User: The target is DinB-like domain-containing protein, from Chloroflexota.
Target sequence: MREQKIVDHAHPVAEIGVWIWALEDARRRTNEEIAQLSEAMIDWQPPHGDSTIGSVLYHIALIEADWLYDEVLGLDAYPEPAASLLPHPHRTKQGLLTPVFGEPIAHHTARLAKIRELLLETFNEMSLADFRRARELERYIVTPEWVLHHLCQHEAEHRSQIGGLRIAFERAHGIETS
Starting minibinder: MITRGSKIFAEYLDTIWPELTSRPITEEYAQEIVDEYFGDDESLTEEDLEDIKKSILKMANKL

Structure prediction before any mutation:
Amino acid sequence: MREQKIVDHAHPVAEIGVWIWALEDARRRTNEEIAQLSEAMIDWQPPHGDSTIGSVLYHIALIEADWLYDEVLGLDAYPEPAASLLPHPHRTKQGLLTPVFGEPIAHHTARLAKIRELLLETFNEMSLADFRRARELERYIVTPEWVLHHLCQHEAEHRSQIGGLRIAFERAHGIETS
Amino acid sequence: MITRGSKIFAEYLDTIWPELTSRPITEEYAQEIVDEYFGDDESLTEEDLEDIKKSILKMANKL
Repeated sequence: MREQKIVDHAHPVAEIGVWIWALEDARRRTNEEIAQLSEAMIDWQPPHGDSTIGSVLYHIALIEADWLYDEVLGLDAYPEPAASLLPHPHRTKQGLLTPVFGEPIAHHTARLAKIRELLLETFNEMSLADFRRARELERYIVTPEWVLHHLCQHEAEHRSQIGGLRIAFERAHGIETS
Repeated sequence: MITRGSKIFAEYLDTIWPELTSRPITEEYAQEIVDEYFGDDESLTEEDLEDIKKSILKMANKL
């Protein structure tokens, strides 16, 4: 009999460990989607002006770092190495993801992994009180706990977008998929 | 410190969340959201409404 079960991540605070598990489970599924990609797909521009897969992969890493450094840590800018990894702005004036081109799959996965490492450096040392302490920012109020919830959903939504772009590429190039 | 408009945005974030995720957020669409949800509230100043719009645009960059 197979059981679907949250496996507690090693953390002295169980509530944080559960969210770290959810974050890592979402990343495992993202990595499974990335494993289905070819280099030809990454910068392919779909006919109707959607984002490229590469731009979506960059965006996943960018949003993770942005919530970490801006909201959780209250910094005005990303420290290194995140600043060098994330040189592009978030979105165009039209609200579309900023185009990011010319990077191979390995570069995208390395950026995702490094930003995740930096995020975990903060959360692995966090107390429950700090995890649930409201960050009263200029324009809204969030907790680090809510941030991890959002990052799980955000990555899952964009992973689905990447899957759709992969299928669109395959259809446009006469590739039958399983 | 957090402005009055930003506190109002924080209070209504769950209510307007579907608008934030339904399509790309331009400045024009952000203004439409402000008009729809807050346009009839006479207790809000022009400054309050502008801060709400800026908060919508800030959050859109986080999604």
All structures and outcomes discussed here are computed, not measured, so whether any design really binds is unknown. The first variant carries S55I and K62R, both on the binder's third helix. What do they do?

Model: Predicted binding is much weaker, so the starting design remains the working design. In it, the binder's Ser55 rests against the target's Arg139, while Lys62 forms salt bridges with the target's Asp66, Asp70 and Glu71 and lies along Trp67. The variant has no reliably modelled placement, so its contacts can't be compared. Arginine keeps lysine's positive charge, so lost charge can't be the explanation, and the two mutations can't be separated.

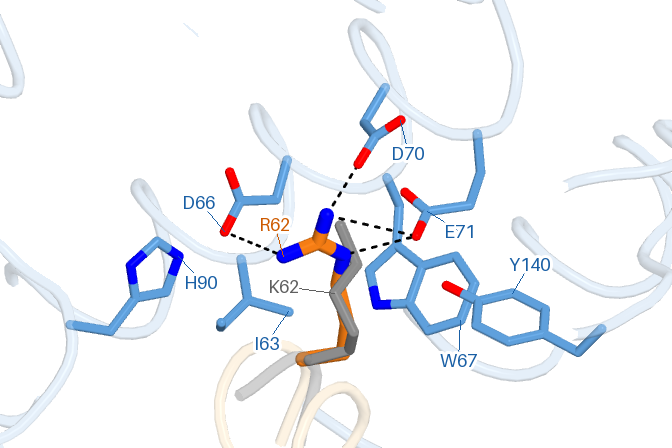
K62R on the binder, with the old side chain in gray, the new one in orange and the target's Asp66, Trp67, Asp70 and Glu71 among the residues in blue. The close-ups each come from a single predicted structure, whose polar contacts are dashed; only those that persist from model to model count as bonds in the text.

User: Next, S22T and N61D go into the working design. Ser22 is at the end of helix 1 and Asn61 near the end of helix 3. What happens?

Model: This variant is predicted to bind more weakly, and neither mutation is kept. Ser22 has no steady contact with the target, whereas Asn61 sits against the target's His90. N61D swaps a neutral polar side chain for a negatively charged one, but the model again gives no trustworthy pose, so the contacts don't show why the prediction falls.

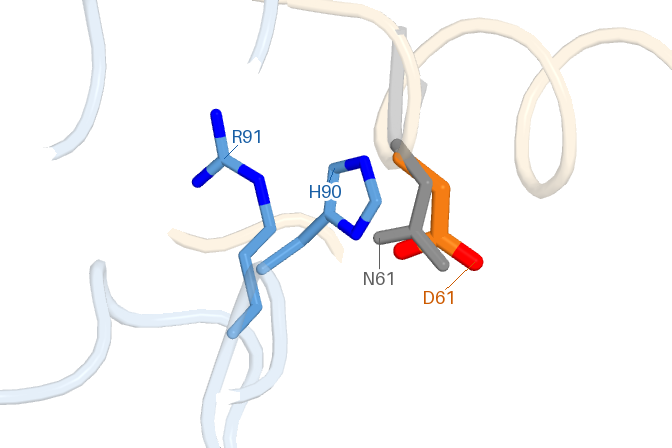
N61D on the binder, beside the target's His90 and Arg91.

User: What about S6A on helix 1 together with D51N on helix 3?

Model: Predicted binding is improved, and both mutations carry forward into a new working design. Before, the side chain of Ser6 hydrogen-bonds to the backbone of the target's Glu138 and touches Arg139. Ala6 gives up the hydrogen bond but still touches Arg139. At position 51, a salt bridge to Arg139 becomes a hydrogen bond from the neutral Asn51.

Elsewhere, the binder's Ile2 reaches the target's Leu137, Ala10 meets Ile141, and the side chain of Ser55 hydrogen-bonds to Arg139's backbone. A backbone hydrogen bond from Lys62 to His150 disappears. The gains may outweigh the losses, but the contacts don't say which mutation matters.

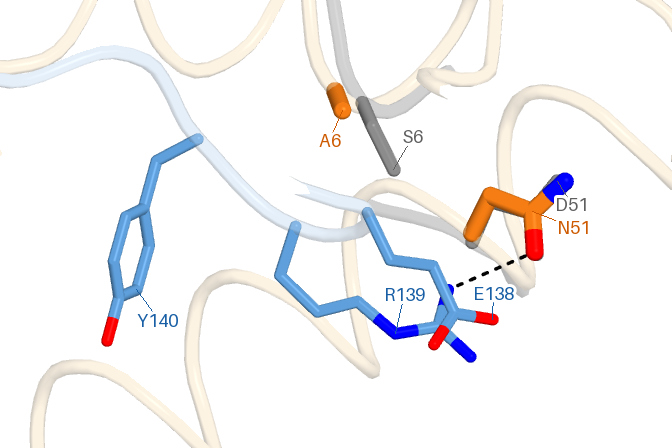
S6A and D51N on the binder, near the target's Glu138, Arg139 and Tyr140.

User: Now T26D, in the loop after helix 1, with N61S. Position 61 has already been tried as aspartate; how does serine fare?

Model: The pair is predicted to bind more tightly, so Asp26 and Ser61 join the working design. Asp26 lies against the target's Gln94, just as Thr26 did. Ser61 is smaller than Asn61 and makes only slight contact with the target's Ile63, His90 and Arg91, where asparagine had sat firmly against His90. Ile2 also loses its contacts with Glu136 and Leu137. With fewer contacts overall, the model offers no clear reason for the gain.

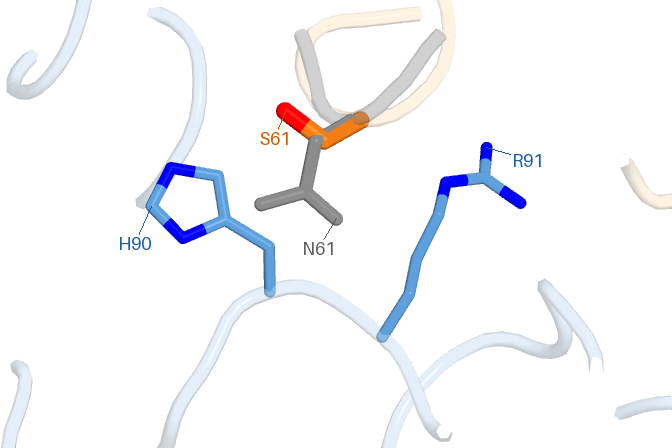
N61S on the binder, beside the target's His90 and Arg91.

User: Does K58Y on helix 3, combined with L63A at the binder's C-terminus, help?

Model: No, predicted binding is greatly reduced, and the working design stands. Its Lys58 forms a salt bridge with the target's Asp70 and lies against Arg139 and Tyr140. Tyr58 keeps those two neighbors and hydrogen-bonds to Asp70 and Glu71, but it has no positive charge to offer the acids, a likely part of the loss. Ala63 keeps the backbone hydrogen bonds that Leu63 makes to His59 and Arg91, so that change leaves no visible mark on the contacts.

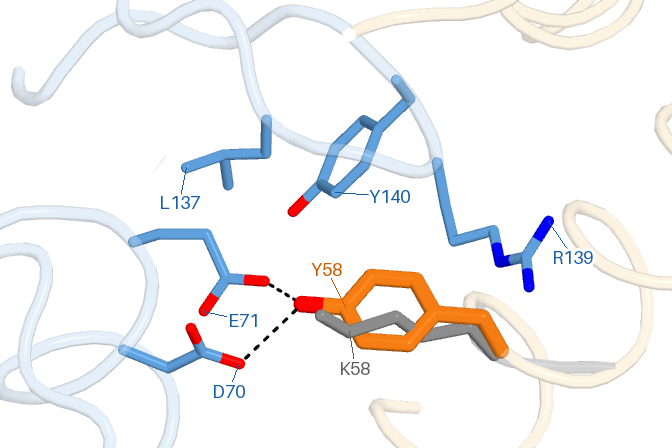
K58Y on the binder, near the target's Asp70, Glu71, Arg139 and Tyr140.

User: Suppose D26E lengthens the new loop acid while K62F replaces the helix 3 lysine with an aromatic ring.

Model: The prediction drops sharply, and neither mutation is adopted. Asp26 had been touching the target's Gln94, and Lys62 had been paired with Asp66, Asp70 and Glu71 while lying against Trp67. No dependable pose comes out for the variant. Phenylalanine could suit Trp67 but can't neutralize three acids, which may contribute; the share due to D26E is unknown.

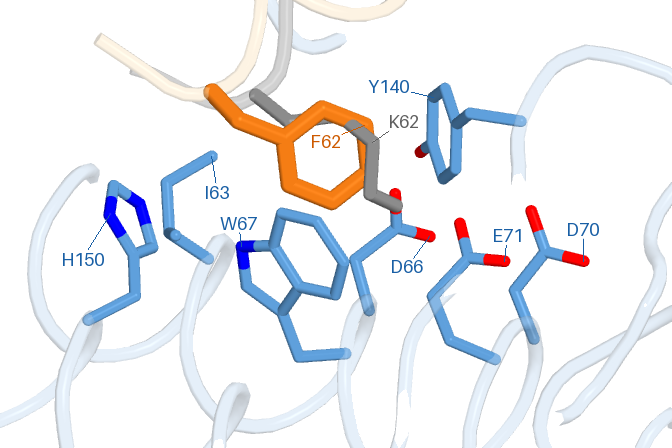
K62F on the binder, near the target's Asp66, Trp67, Asp70, Glu71 and His150.

User: Next come two conservative changes, A10S on helix 1 and I25V in the loop. What do they do?

Model: Predicted binding is far stronger, and both mutations enter the working design. Ala10 has no steady contact in the design being changed; the side chain of Ser10 hydrogen-bonds to the backbone of the target's Ile141 and rests against that residue. Val25 keeps the same light touch on Gln94 and Gly95 as Ile25. The binder's Met59 also gains contact with Trp146. The new hydrogen bond is a plausible contributor, though the mutations were not tested apart.

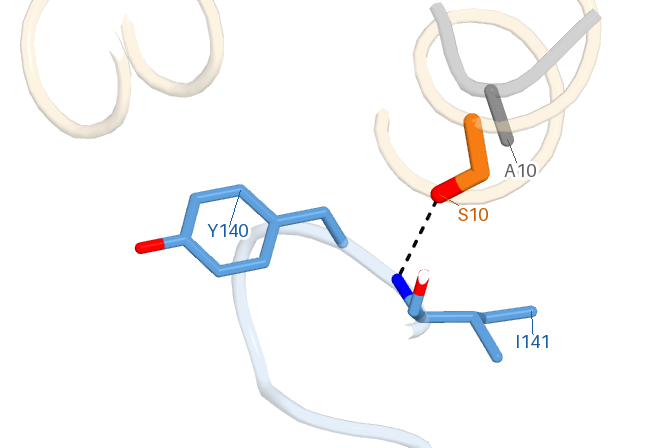
A10S on the binder, beside the target's Tyr140 and Ile141.

User: Could larger aromatic side chains help at the edge? The variant is I2F near the N-terminus plus S55F on helix 3.

Model: Predicted binding is essentially unchanged, so the working design keeps Ile2 and Ser55. Phe2 holds the contact with the target's Ile141 and adds Glu136. Phe55 adds Glu138 but loses serine's hydrogen bond to Arg139's backbone. Around them, Ser10 loses its hydrogen bond to Ile141, Asn51 loses its hydrogen bond to Arg139, and Phe9 shifts from Tyr140 to Arg139. Extra aromatic contact and lost polar contact may roughly cancel.

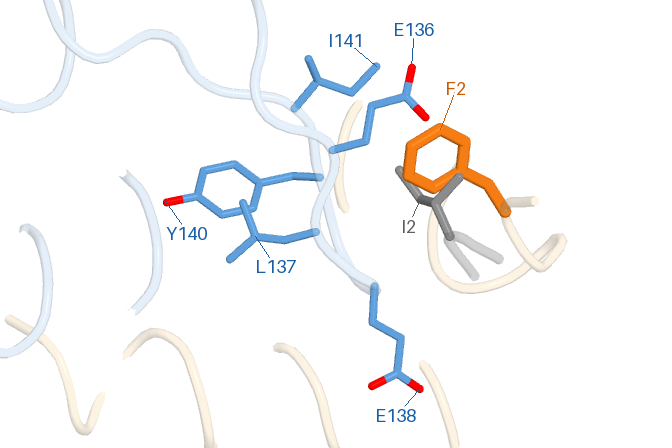
I2F on the binder, near the target's Glu136, Leu137, Glu138, Tyr140 and Ile141.

User: How does T3V in the N-terminal loop fare with F9Y on helix 1?

Model: The variant is predicted to bind much more weakly, and it is set aside. Val3 grazes the target's Glu138 as Thr3 does, and Tyr9 still lies against Tyr140. The visible changes are elsewhere: Lys58 loses its salt bridge with Glu71, and Met59 loses Trp146. Tyrosine adds a polar hydroxyl to phenylalanine's ring, which may disturb this packing, but the contacts don't prove it.

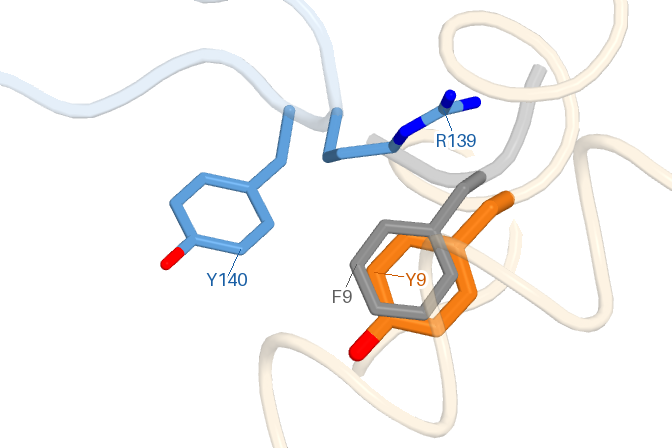
F9Y on the binder, beside the target's Arg139 and Tyr140.

User: Position 3 sits near the target's Glu138. Does T3K, alongside L63Y, make use of that?

Model: Predicted binding is reduced, so Thr3 and Leu63 stay. Despite its opposite charge, Lys3 makes no more than the same slight contact with Glu138. Tyr63 keeps the backbone hydrogen bonds to the target's His59 and Arg91, and adds a hydrogen bond and packing against Glu157. The contact list grows while the prediction falls, so these contacts don't explain the result.

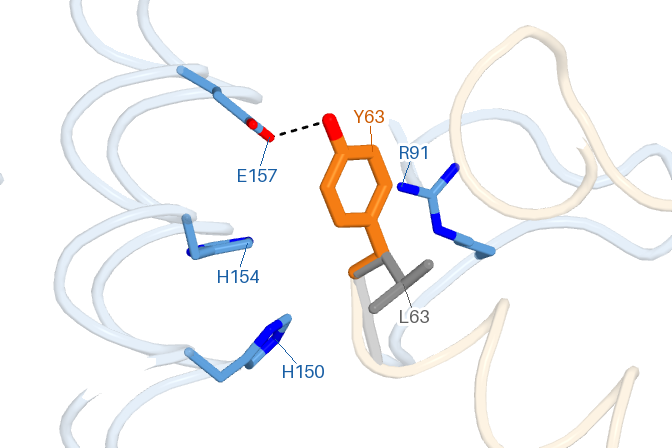
L63Y on the binder, near the target's Arg91, His150, His154 and Glu157.

User: D26E returns, this time with E27Q at the start of helix 2. What is the outcome?

Model: Predicted binding is much weaker again, and the working design is unchanged. Asp26 touches the target's Gln94, while Glu27 has no steady target contact. Glutamate keeps the charge at position 26 but is longer; glutamine removes the charge at 27. Without a reliable pose, there is no contact evidence to say which change hurts.

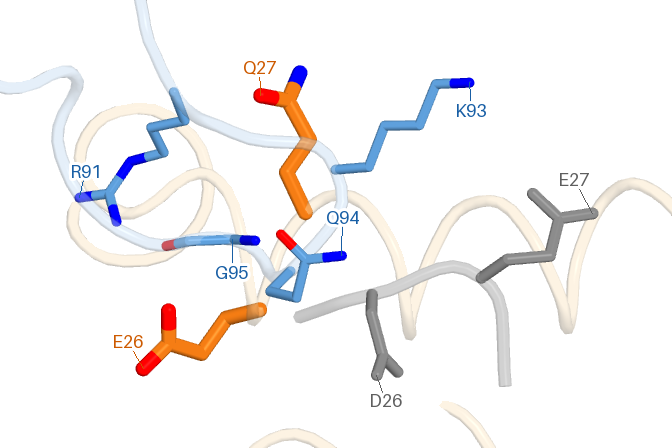
D26E and E27Q laid onto the earlier design's pose, near the target's Arg91, Lys93, Gln94 and Gly95.

User: What if the loop gets a large ring through V25Y, while K58N shortens the helix 3 lysine?

Model: The prediction is far poorer, and neither mutation is retained. Tyr25 reaches the target's Arg91 and Gly95, but the neighboring Pro24 loses Gly95 and Leu96, and Asp26 loses Gln94. Asn58 still meets Arg139 and Tyr140, with a hydrogen bond to Tyr140, yet Lys58's salt bridges to Asp70 and Glu71 are gone. Loss of positive charge beside those acids probably matters, as it may with tyrosine at 58.

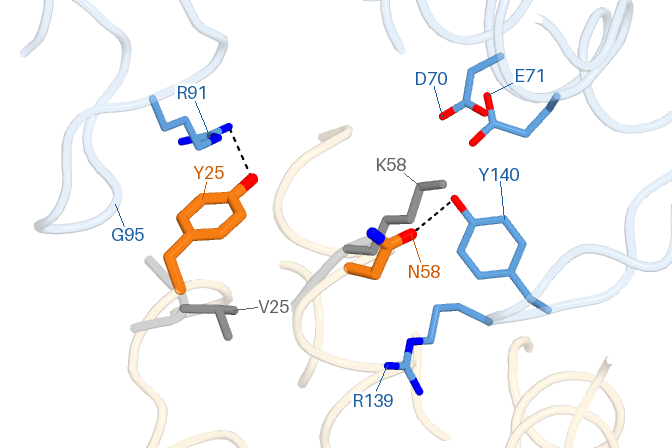
K58N and V25Y on the binder, near the target's Asp70, Glu71, Arg91, Gly95, Arg139 and Tyr140.

User: And replacing both helix 3 lysines at once, with K58Y and K62I?

Model: This variant is predicted to bind more weakly, so both lysines remain. Tyr58 hydrogen-bonds to the target's Glu71, and Ile62 keeps its contact and backbone hydrogen bond with Trp67. All the salt bridges to Asp66, Asp70 and Glu71 vanish, however, leaving those acids without their positive partners. Ile2 and Ser10 gain contact with Tyr140, while contacts from Asp26, Asn51 and Met59 are lost.

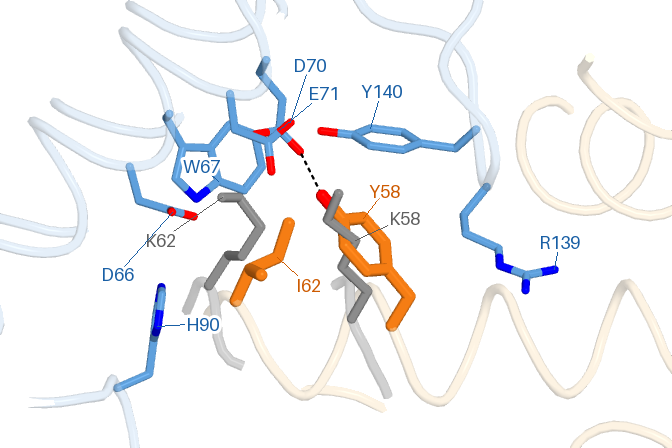
K62I and K58Y on the binder, near the target's Asp66, Trp67, Asp70, Glu71, Arg139 and Tyr140.

User: How about reversing the charge with K62E, along with F9W on helix 1?

Model: Predicted binding is severely reduced, and the working design stays put. Lys62 faces the target's Asp66, Asp70 and Glu71, so a glutamate there would be expected to repel them. Trp9 is also bulkier than the Phe9 that lies against Tyr140. The model yields no convincing pose, leaving the two effects entangled.

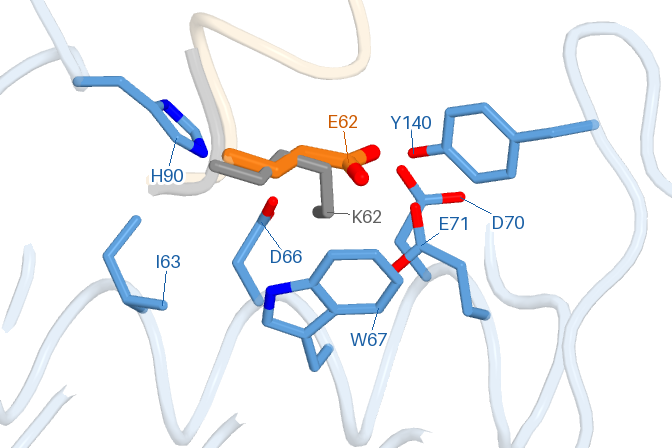
K62E laid onto the earlier design's pose, near the target's Asp66, Trp67, Asp70, Glu71 and Tyr140.

User: L63Y comes up again, now with S55Q on helix 3. Does the new partner change the picture?

Model: It doesn't rescue it: predicted binding is much weaker, and Ser55 and Leu63 are kept. Ser55's side chain hydrogen-bonds to the backbone of the target's Arg139, and Leu63's backbone bonds to His59 and Arg91. Glutamine is polar too, but longer than serine. The variant's position can't be modelled with confidence, so the cause stays open.

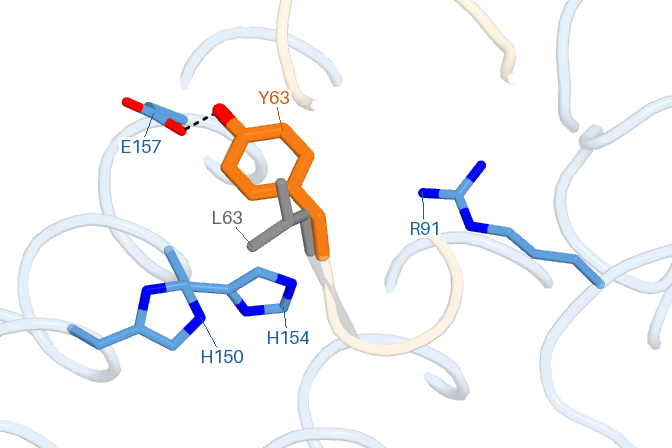
L63Y on the binder, near the target's Arg91, His150, His154 and Glu157.

User: K58Y with M59F puts two aromatic rings side by side on helix 3. What follows?

Model: Predicted binding is weaker, and the mutations are not carried forward. Phe59 touches the same target residues as Met59: Trp67, Tyr140 and Trp146. Tyr58 hydrogen-bonds to Asp70, but the salt bridges to Asp70 and Glu71 are lost, again a likely cost of removing the positive charge. Asn51 also loses its hydrogen bond to Arg139, while Lys62 gains contact with Asp66.

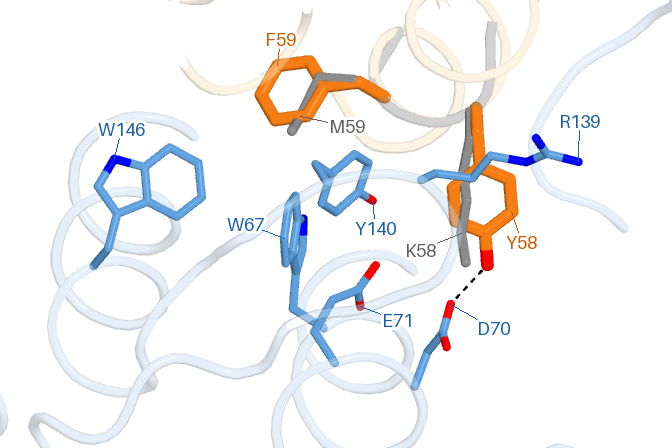
K58Y and M59F on the binder, near the target's Trp67, Asp70, Glu71, Arg139, Tyr140 and Trp146.

User: What about F9Y with K58G, which strips position 58 of its side chain?

Model: The variant is predicted to bind far more weakly, and the working design holds. Gly58 only brushes the target's Arg139 and Tyr140 and can't form lysine's salt bridges to Asp70 and Glu71, a likely source of loss. Tyr9 still rests against Tyr140. Asn51's hydrogen bond to Arg139 also goes, and Lys62 trades contact with Glu71 for Asp66.

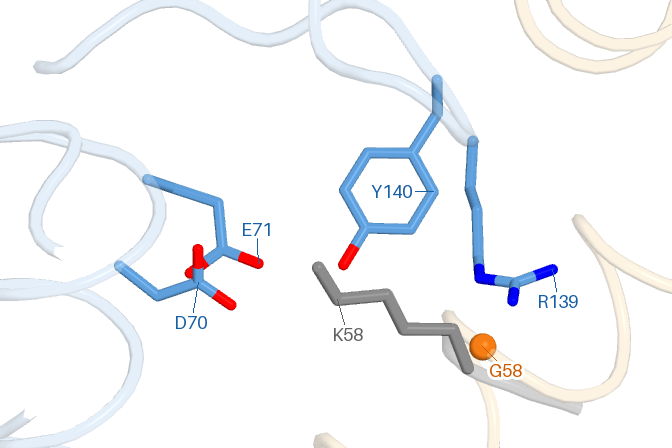
K58G on the binder, near the target's Asp70, Glu71, Arg139 and Tyr140.

User: Which design is best overall, and what does this target want from a binder?

Model: The best is the working design with S6A, A10S, I25V, T26D, D51N and N61S, whose predicted binding is far stronger than the start's.
Final design: MITRGAKIFSEYLDTIWPELTSRPVDEEYAQEIVDEYFGDDESLTEEDLENIKKSILKMASKL

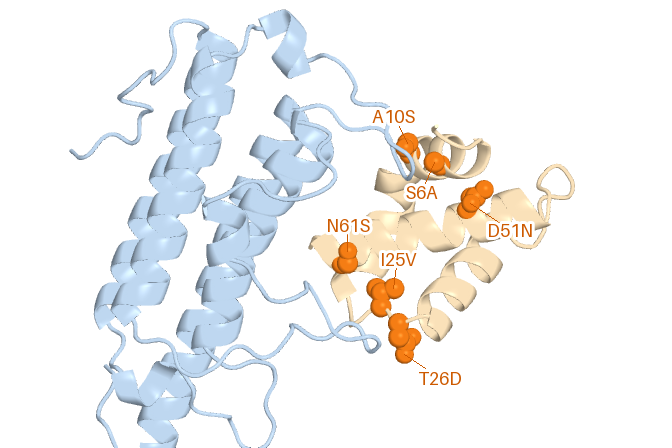
The whole final complex, with the target in pale blue, the binder in pale orange and the side chains that differ from the start as orange spheres.

The predictions favor a positive, lysine-bearing face on helix 3, where Lys58 and Lys62 meet the target's Asp66, Asp70 and Glu71. Every variant that replaces either one is predicted to be weaker, though each also carries a second mutation. Charge alone may not suffice, since the variant with arginine at 62 also falls.

Next to that face, the target's Trp67, Tyr140 and Trp146 offer an aromatic surface. Met59 and Phe9 fit it in the best design; variants with tyrosine or tryptophan at 9 do much worse, again with partners. Trp17, against Trp146 and His150, is never tested.

Around the target's Arg139 to Ile141, small or neutral polar side chains are favored: Ala6, Ser10, Asn51 and Ser55. Phenylalanine at 55 is tolerated alongside I2F, but variants with isoleucine or glutamine there are weaker.

By the target's loop from His90 to Leu96, the best design has Val25, Asp26 and Ser61, with Leu63's backbone bonding to His59 and Arg91. Avoid a bulky ring at 25, a longer acid at 26, aspartate at 61, and alanine or tyrosine at 63, with the caution that none was tried alone. Above all, added contacts are no guarantee: Tyr63 gains some, and its variant is still predicted to bind more weakly.